# Side-chain replacements in a nanobody against a Pasteurellaceae protein

The target was a C-type lysozyme inhibitor domain-containing protein from Pasteurellaceae.

Target sequence: MKKLLTILTLSTCAIPAFAANNTIFSCTTNEGTPLKIVKVDSNYEFSYGQTLFKNSAKQVLSNENSYIATGSGFITHSLELKNNGVRYVVEFVQPRGSKAVEDPTLYIFKGDKMDTVSCKTSGLVHHFEQGSMKTSP

Starting nanobody, numbered sequentially along the chain: QLQLVESGGGLVQAGGSLRLSCTASGRSRAMGWFRQGPGKEREFVALIIWLTGSTYYADSVKGRFTISRDNAKNTLYLQMNSLKSEDTAVYYCAAGRRISENDGDYYYWGKGTRVTVSS

Folding the sequences together gives this model.
Amino acid sequence: MKKLLTILTLSTCAIPAFAANNTIFSCTTNEGTPLKIVKVDSNYEFSYGQTLFKNSAKQVLSNENSYIATGSGFITHSLELKNNGVRYVVEFVQPRGSKAVEDPTLYIFKGDKMDTVSCKTSGLVHHFEQGSMKTSP
Amino acid sequence: QLQLVESGGGLVQAGGSLRLSCTASGRSRAMGWFRQGPGKEREFVALIIWLTGSTYYADSVKGRFTISRDNAKNTLYLQMNSLKSEDTAVYYCAAGRRISENDGDYYYWGKGTRVTVSS
């Protein structure tokens, strides 16, 4: 009589893909710090190091620096959030006809002062709400 | 206020080369070149992200034009090779805070330098 050995392997889903559907932007900065914007209900929630805040999606999408502008050679993607008089602008470029992400950067404006934080392109996620975004500033 | 002064325009034969310069009194996040041909709207040519040195081009000039900068001189350059009659325009240096091909995103402008490409 042959032994009947049935190995039932339960493949547990590690992390559901649902979190990827609400991610608006995610990168690791060149310094190794996570930068993330997620949509939760009607809010955009921003996190970068110790900086954590939320803005309403309606306000974010109406901000001057929130747009997707299509040019002859490239597409500029820009999203602005605000906290305590500071503007946080995430920008990146895609060549026309390409999904490549170029020059992903966080700009931090305190009045006329501008600081920059560069993102790594490896592992970068972007799901800007294109249908709701302005096509110019 | 940021001051921009272009130079290096002139008359050149088709297939020739010309180098434009733009001396700036300061810096901005994005700096670049626009041009306006006869009877045309002003159009984007190229930009450089000053801090990173990343460069972006209009499709019509890609492979023929090269934007560059000299940090020590606060000077922006446009090397124009394989010139065509369609490149005839007034060339403007511009500075802004956004990465954009839209001239409305550039707040400081030079007065321009004229380039004429004869066939």
């Amino acid at each position: 009589m042959k032994k009947l050995l049935t190995i039932l392997t339960l493949s547990t889903c590690a992390i559901p893909a649902f979190a990827a559907n609400n991610t608006i932007f995610s990168c690791t900065t060149n310094e190794g710090t996570p930068l993330k914007i997620v949509k939760v209900d009607s809010n955009y929630e921003f996190s970068y190091g110790q900086t954590l805040f939320k803005n309403s999606a309606k306000q974010v999408l109406s901000n001057e620096n929130s747009y997707i502008a299509t040019g002859s050679g490239f597409i500029t993607h820009s999203l602005e959030l605000k906290n305590n008089g500071v503007r946080y602008v995430v920008e990146f470029v895609q060549p026309r006809g390409s999904k490549a992400v170029e020059d992903p950067t966080l700009y931090i404006f305190k009045g006329d002062k501008m600081d920059t934080v560069s993102c790594k392109t490896s592992g970068l996620v972007h799901h800007f709400e294109q249908g709701s975004m302005k096509t110019s500033p | 206020q940021l001051q921009l002064v272009e130079s290096g325009g002139g008359l050149v034969q088709a297939g020739g080369s010309l180098r434009l310069s733009c001396t700036a009194s300061g810096r901005s996040r994005a700096m670049g070149w626009f041009r306006q041909g006869p009877g045309k709207e002003r159009e984007f040519v190229a930009l450089i992200i000053w801090l990173t040195g990343s460069t972006y081009y209009a499709d019509s000039v890609k492979g023929r034009f090269t934007i560059s900068r000299d940090n020590a001189k606060n000077t922006l350059y446009l090397q124009m090779n394989s010139l065509k009659s369609e490149d005839t325009a007034v060339y403007y240096c511009a500075a802004g805070r956004r990465i954009s091909e839209n001239d409305g995103d550039y707040y400081y402008w030079g007065k321009g330098t004229r380039v004429t490409v004869s066939s």

All structures and outcomes described here were predicted computationally, and none was tested by experiment.

## Trial 1

R29D and E101Y were introduced together. Binder Arg29 had formed a salt bridge with target Glu91 and rested against Tyr107 and Met114, while binder Glu101 had hydrogen-bonded to the target loop at Ser72 and Gly73. Modelling suggested that the pair severely hindered recognition of the target. The variant could not be placed reliably. Aspartate may have repelled Glu91, but the two effects were not separated, and the starting design remained the parent.

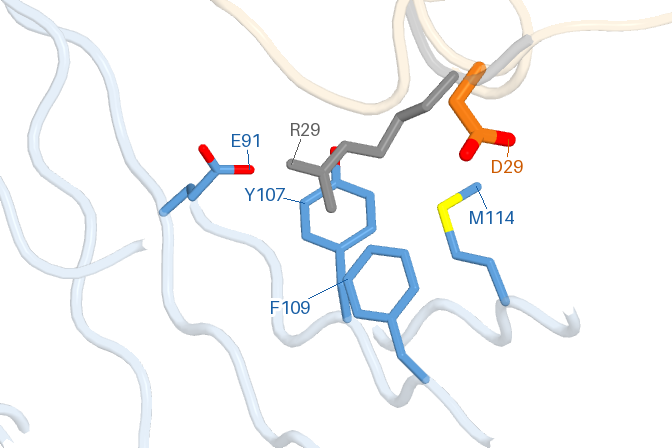
R29D laid onto the parent's pose, with the old side chain gray, the new one orange, and target Glu91, Tyr107 and Met114 blue. Dashes in these pictures mark polar contacts in a single prediction; the text counts only contacts that most of the models share.

## Trial 2

R29K kept a positive charge at the binder position that had paired with target Glu91. For this binder, the replacement was predicted to hinder binding. No dependable pose emerged, which suggested that charge alone could not substitute for arginine's flat, hydrogen-bonding guanidinium group.

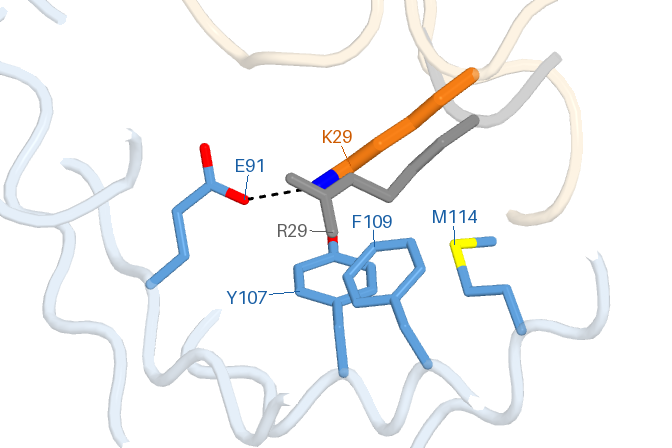
R29K beside target Glu91, Tyr107, Phe109 and Met114.

## Trial 3

I99T replaced a binder isoleucine that had lain against target Phe74 and Val93, its backbone hydrogen-bonded to Thr76. Next to the parent, the variant was predicted to bind far better, and it became the new parent.

Thr99 still touched Val93 and now hydrogen-bonded to target Asp103. Salt bridges also appeared between binder Arg29 and Asp103, and between binder Asp59 and target Arg96. Threonine probably suited this border between nonpolar and acidic surface because it offers both a methyl group and a hydroxyl.

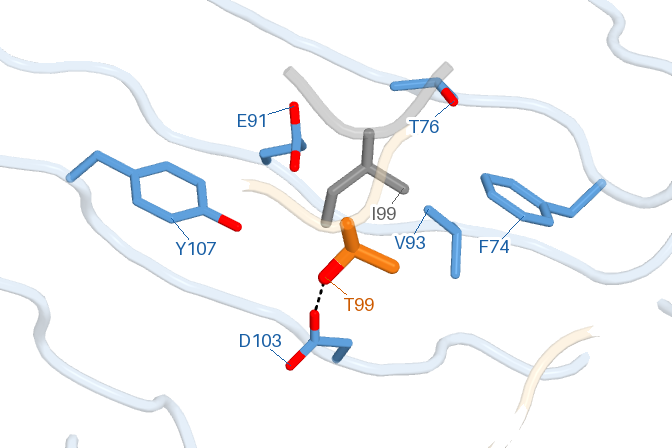
I99T among target Phe74, Thr76, Glu91, Val93 and Asp103.

## Trial 4

R29H altered the binder arginine that now paired with target Asp103 and hydrogen-bonded to Thr105 and Tyr107. Computed binding by the variant trailed far behind that of the parent. His29 kept the bond to Tyr107 and touched target Met114, but lost Asp103 and Thr105, probably because histidine is shorter and mostly uncharged.

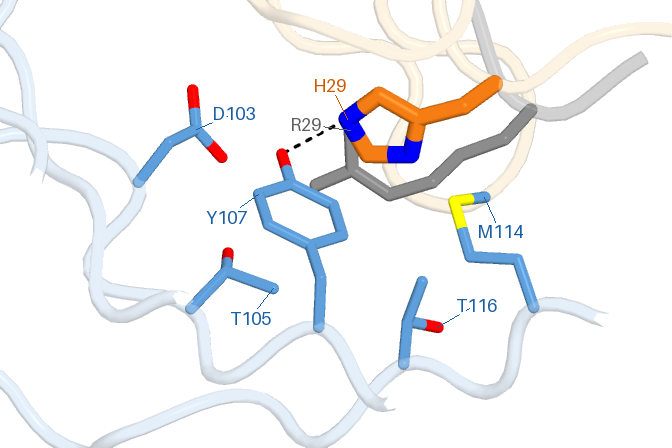
R29H with target Asp103, Thr105, Tyr107 and Met114.

## Trial 5

R98L removed a binder arginine that had formed a salt bridge with target Glu91, hydrogen-bonded to Asn65 and Ser78, and leaned on Tyr107. In comparison to the parent, the binder carrying R98L showed a large loss of predicted affinity. Its position on the target was uncertain. Leucine's inability to make those polar interactions was the likely cause.

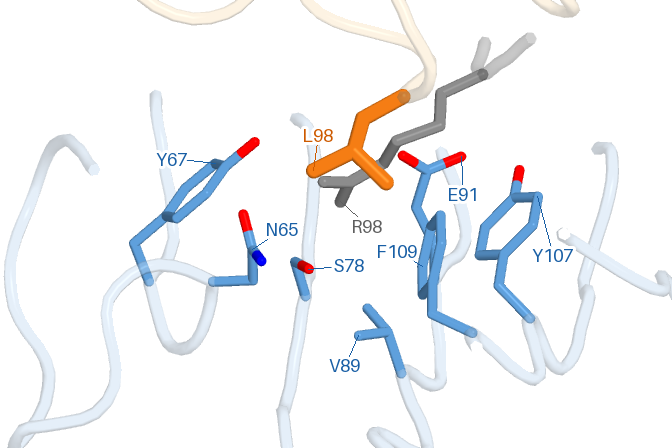
R98L near target Asn65, Ser78, Glu91 and Tyr107.

## Trial 6

L51E put an acid in place of a binder leucine that had no consistent contact with the target. The model suggested that it enhanced recognition, and it was carried forward. Glu51 found no stable partner in this complex either, so the contacts did not explain the gain.

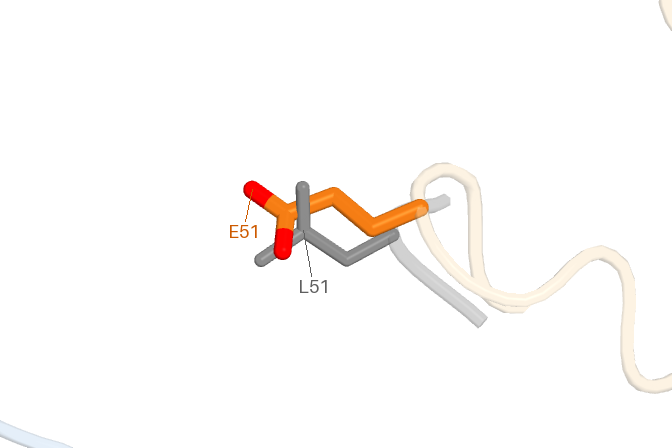
L51E, with no target residue near enough to be drawn.

## Trial 7

R97S was combined with the reversion T99I. Binder Arg97 had touched target Met114 and bonded to the backbone of Asp112, while binder Thr99 had bonded to target Asp103. For this binder, the pair was expected to hinder binding greatly.

Ser97 retained only the Met114 contact. Ile99 returned to target Phe74 but could not hydrogen-bond to Asp103, which also lost its salt bridge with binder Arg29. Removing the hydroxyl probably contributed, given trial 3, although the share due to R97S was unknown.

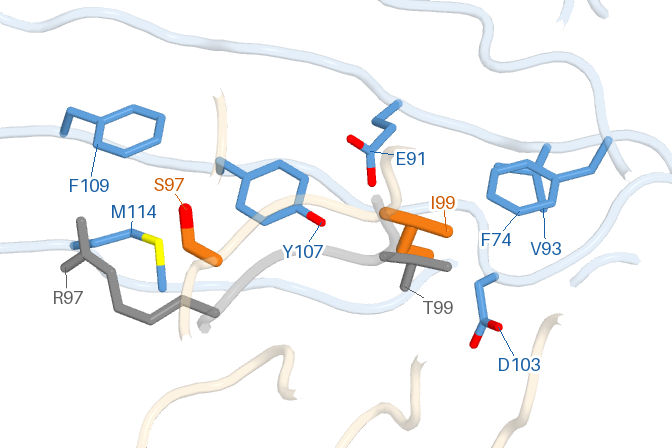
T99I and R97S with target Phe74, Val93, Asp103 and Met114.

## Trial 8

R29V placed a small, branched side chain where the binder's arginine had engaged target Asp103 and Tyr107. Next to the parent, the variant was modelled as binding far worse. It adopted no convincing pose, presumably because valine lacks both the reach and the charge of arginine.

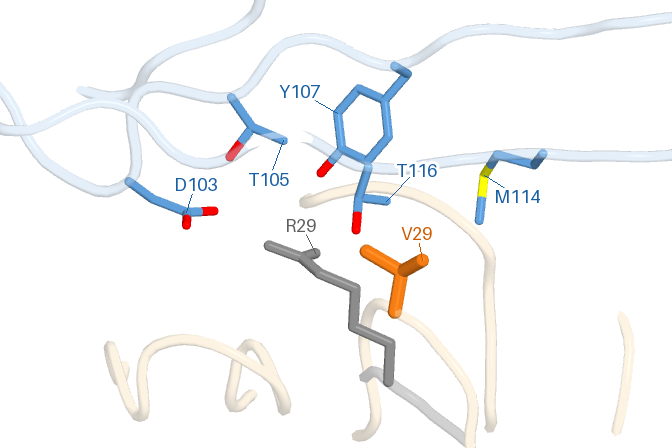
R29V beside target Asp103, Thr105 and Tyr107.

## Trial 9

I49K and N102D were made together. Binder Ile49 had no persistent target contact, and binder Asn102 only grazed target Pro137. Predicted binding by the variant surpassed that of the parent, and both replacements were kept.

The nanobody shifted on the target. Lys49 formed salt bridges with target Glu91 and Asp103 and bonded to the latter's backbone, whereas binder Asp102 had no regular partner. Binder Arg29 moved from Asp103 to Glu91, and binder Thr52 gained a hydrogen bond to Asp103. Lysine plausibly complemented this acidic patch, but the trial could not assign the gain to either replacement.

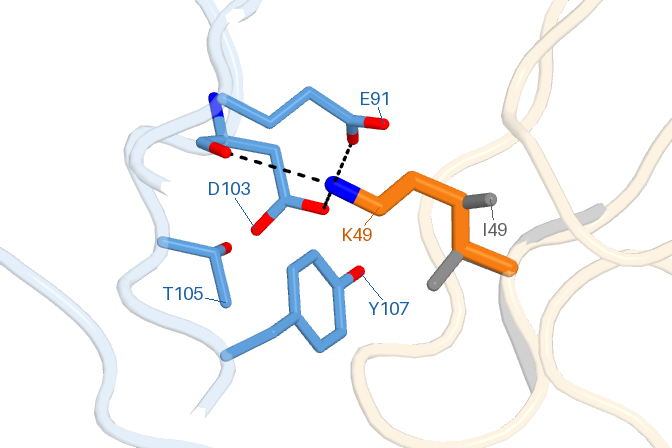
I49K with target Glu91, Asp103, Thr105 and Tyr107, the old binder laid onto the new pose.

## Trial 10

T99V exchanged a hydroxyl for a methyl group in binder Thr99, which now hydrogen-bonded to target Glu91. Compared with the parent, the binder carrying T99V showed a steep fall in computed affinity. Val99 preserved the backbone bond to target Thr76 but lost the bond to Glu91. Because valine and threonine are nearly the same shape, the comparison pointed to the hydroxyl as the valuable feature.

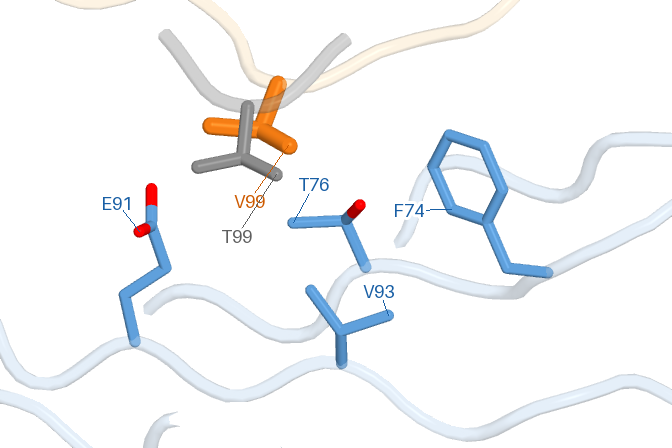
T99V among target Phe74, Thr76, Glu91 and Val93.

## Trial 11

L47V and S54D altered binder Leu47, which had rested on target Phe74, and binder Ser54, which had hydrogen-bonded to target Asp103. Modelling suggested that together they strongly hindered recognition. No trustworthy complex was obtained. Valine may have fallen short of Phe74, or the new aspartate may have repelled Asp103.

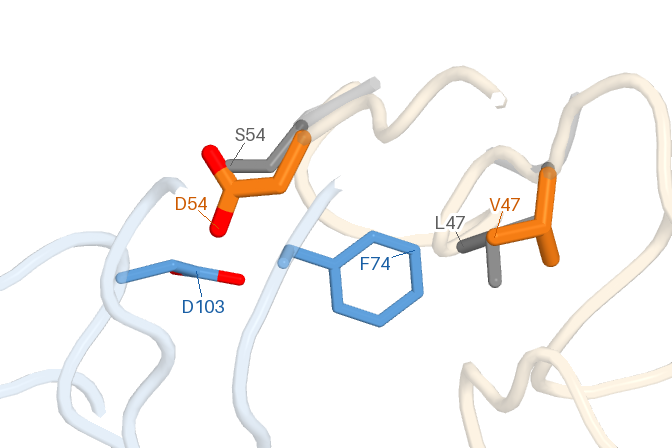
S54D and L47V laid onto the parent's pose, with target Phe74 and Asp103.

## Trial 12

R29K was tried again in the current parent, where binder Arg29 paired with target Glu91 and lay against Tyr107 and Met114. For this binder, it was predicted to hinder binding severely. Lys29 kept the salt bridge and the Tyr107 contact but lost Met114, and binder Asp59 lost its backbone bond to target Ser72. Arginine's broad end group thus seemed to supply packing as well as charge.

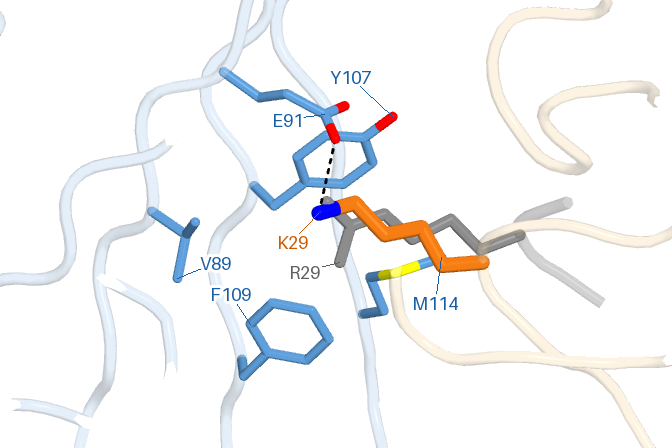
R29K with target Val89, Glu91, Tyr107 and Met114.

## Trial 13

L47I was paired with T52I. Binder Leu47 had contacted target Phe74, and binder Thr52 had hydrogen-bonded to target Asp103. Next to the parent, the variant was expected to bind much worse. Ile47 made no lasting contact, while Ile52 left Asp103 for target Thr105 and Thr116. Either the lost packing or the lost hydrogen bond could have been responsible.

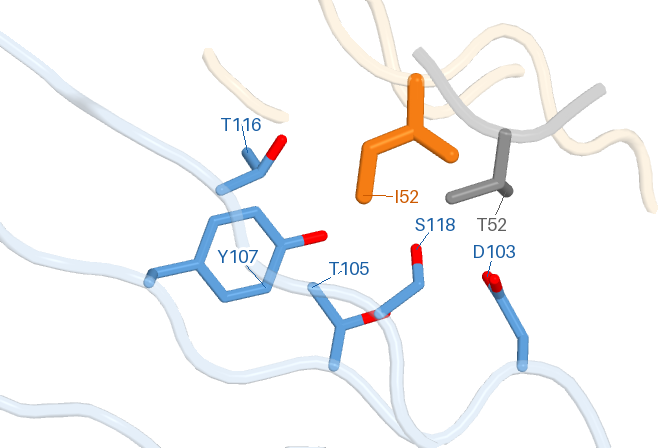
T52I near target Asp103, Thr105 and Thr116.

## Trial 14

R29F and Y56K replaced the binder arginine paired with target Glu91 and the binder tyrosine that covered target Phe74, Val93 and Glu102. Modelled binding by the variant fell far short of the parent's. Its pose was unresolved. Phenylalanine cannot form a salt bridge and lysine lacks a broad aromatic face, so either replacement may have been costly.

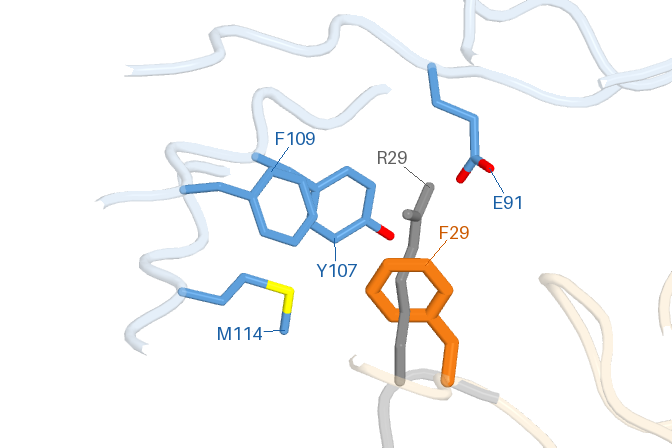
R29F beside target Glu91, Tyr107, Phe109 and Met114.

## Trial 15

K49N shortened and neutralized the binder lysine that bridged target Glu91 and Asp103. In comparison to the parent, the binder carrying K49N showed a large drop in predicted affinity. Asn49 still hydrogen-bonded to Asp103, but the pose shifted and binder Arg29 left target Glu91 and Met114. A short polar side chain apparently fitted poorly, although this trial did not distinguish the loss of length from the loss of charge.

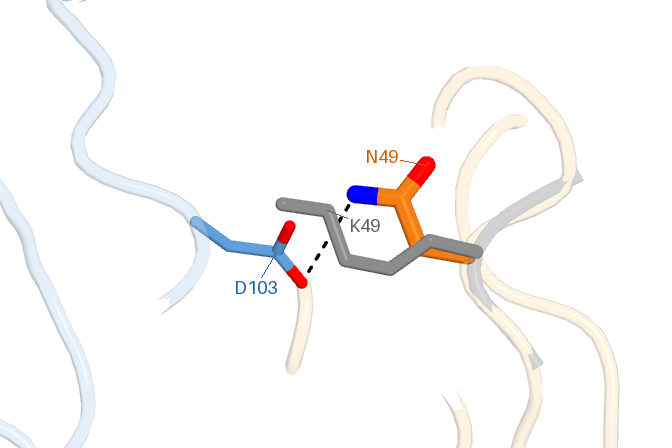
K49N with target Asp103, the old binder laid onto the new pose.

## Trial 16

R29E reversed the binder charge facing target Glu91, while Y56V removed the binder ring lying on target Phe74 and Val93. The model suggested that the combination greatly impaired recognition. It gave no reliable arrangement of the two proteins. Repulsion from Glu91 and reduced nonpolar contact were both plausible causes.

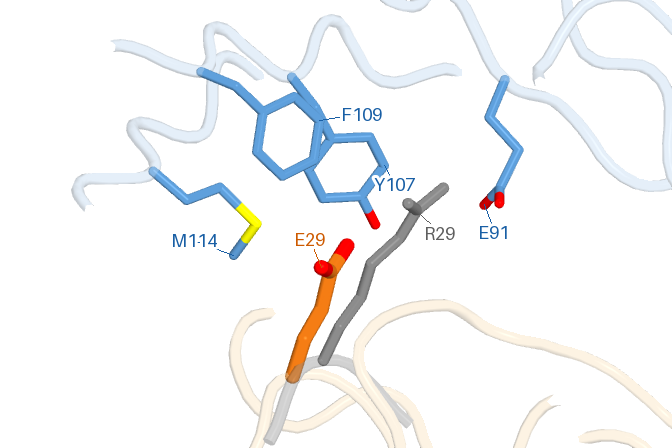
R29E laid onto the parent's pose, with target Glu91, Tyr107 and Met114.

## Trial 17

L47I was now made alone, moving the branch point of the binder side chain that touched target Phe74. For this binder, it was computed to hinder binding sharply. Ile47 still reached Phe74, but binder Asp59 lost its backbone bond to target Ser72, and binder Arg98 no longer lay against target Glu64. The local contact did not explain so large an effect; branching nearer the backbone, which valine shares, may have disturbed the wider fit.

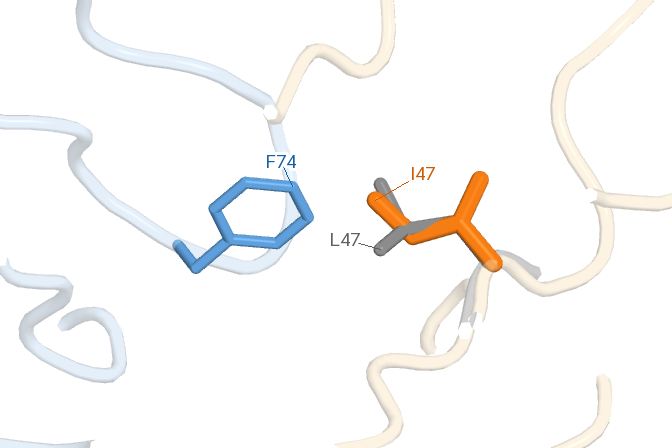
L47I beside target Phe74.

## Trial 18

K49L substituted a nonpolar side chain for the binder lysine paired with target Glu91 and Asp103. Next to the parent, the variant was predicted to bind about equally well, and the parent was retained.

Leu49 rested against Asp103 in a shifted pose, while binder Arg29 traded Glu91 for Asp103 and bonded to target Thr105 and Tyr107. Lysine's salt bridges therefore appeared dispensable. Since asparagine had fared badly, the useful feature may have been the hydrocarbon bulk that lysine and leucine share.

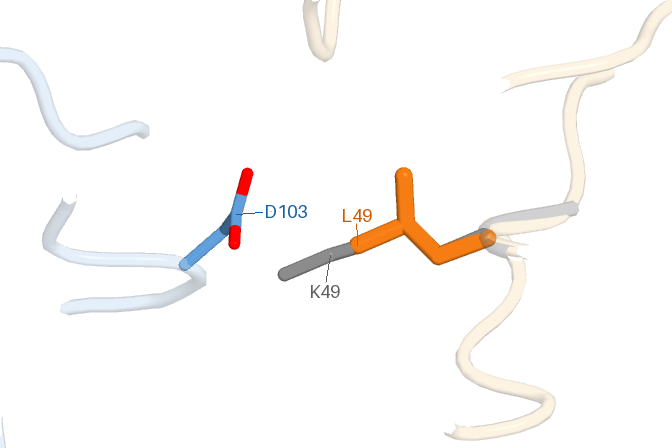
K49L with target Asp103, the old binder laid onto the new pose.

## The final design

The best design arose in trial 9 and carried I49K, L51E, I99T and N102D. It was predicted to bind far better than the starting nanobody, and its interface was modelled with confidence.

Final sequence: QLQLVESGGGLVQAGGSLRLSCTASGRSRAMGWFRQGPGKEREFVALIKWETGSTYYADSVKGRFTISRDNAKNTLYLQMNSLKSEDTAVYYCAAGRRTSEDDGDYYYWGKGTRVTVSS

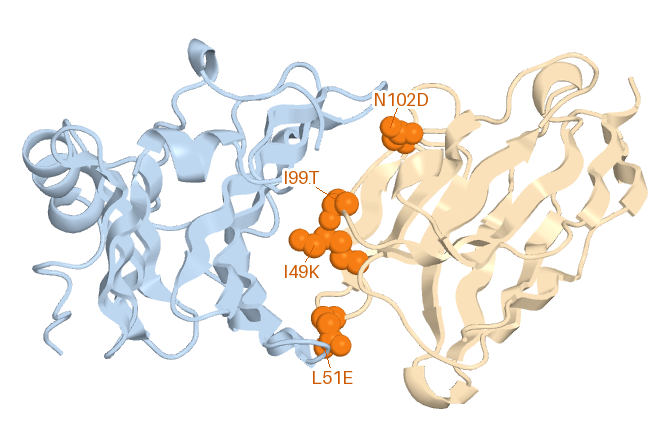
The final complex, with the target pale blue, the binder pale orange, and the side chains of I49K, L51E, I99T and N102D as orange spheres.

## What the target wants from a binder

Around the target's acidic Glu91 and Asp103, the predictions favored arginine at binder position 29, where even lysine was inadequate, and threonine at 99, apparently for its hydroxyl. Position 49 accepted lysine or leucine. Binder Thr52 and Ser54 added hydrogen bonds to Asp103, though neither was tested alone. Glutamate was preferred to leucine at 51 for unclear reasons, and it touched target Thr116 in the final complex.

On the nonpolar patch around target Phe74 and Val93, the favored design presented Leu47, accompanied by the rings of Phe44 and Tyr56. Binder Arg98 engaged target Glu64 and Asn65, and binder Glu101 held the target loop at Ser72 and Gly73. Among these, only Leu47 and Arg98 were supported by single replacements.

The predictions argued against replacing Arg29, and against placing leucine at 98, a nonpolar side chain at 99, asparagine at 49, or a side chain branched next to the backbone at 47. Even conservative replacements such as R29K, T99V and L47I carried large predicted costs.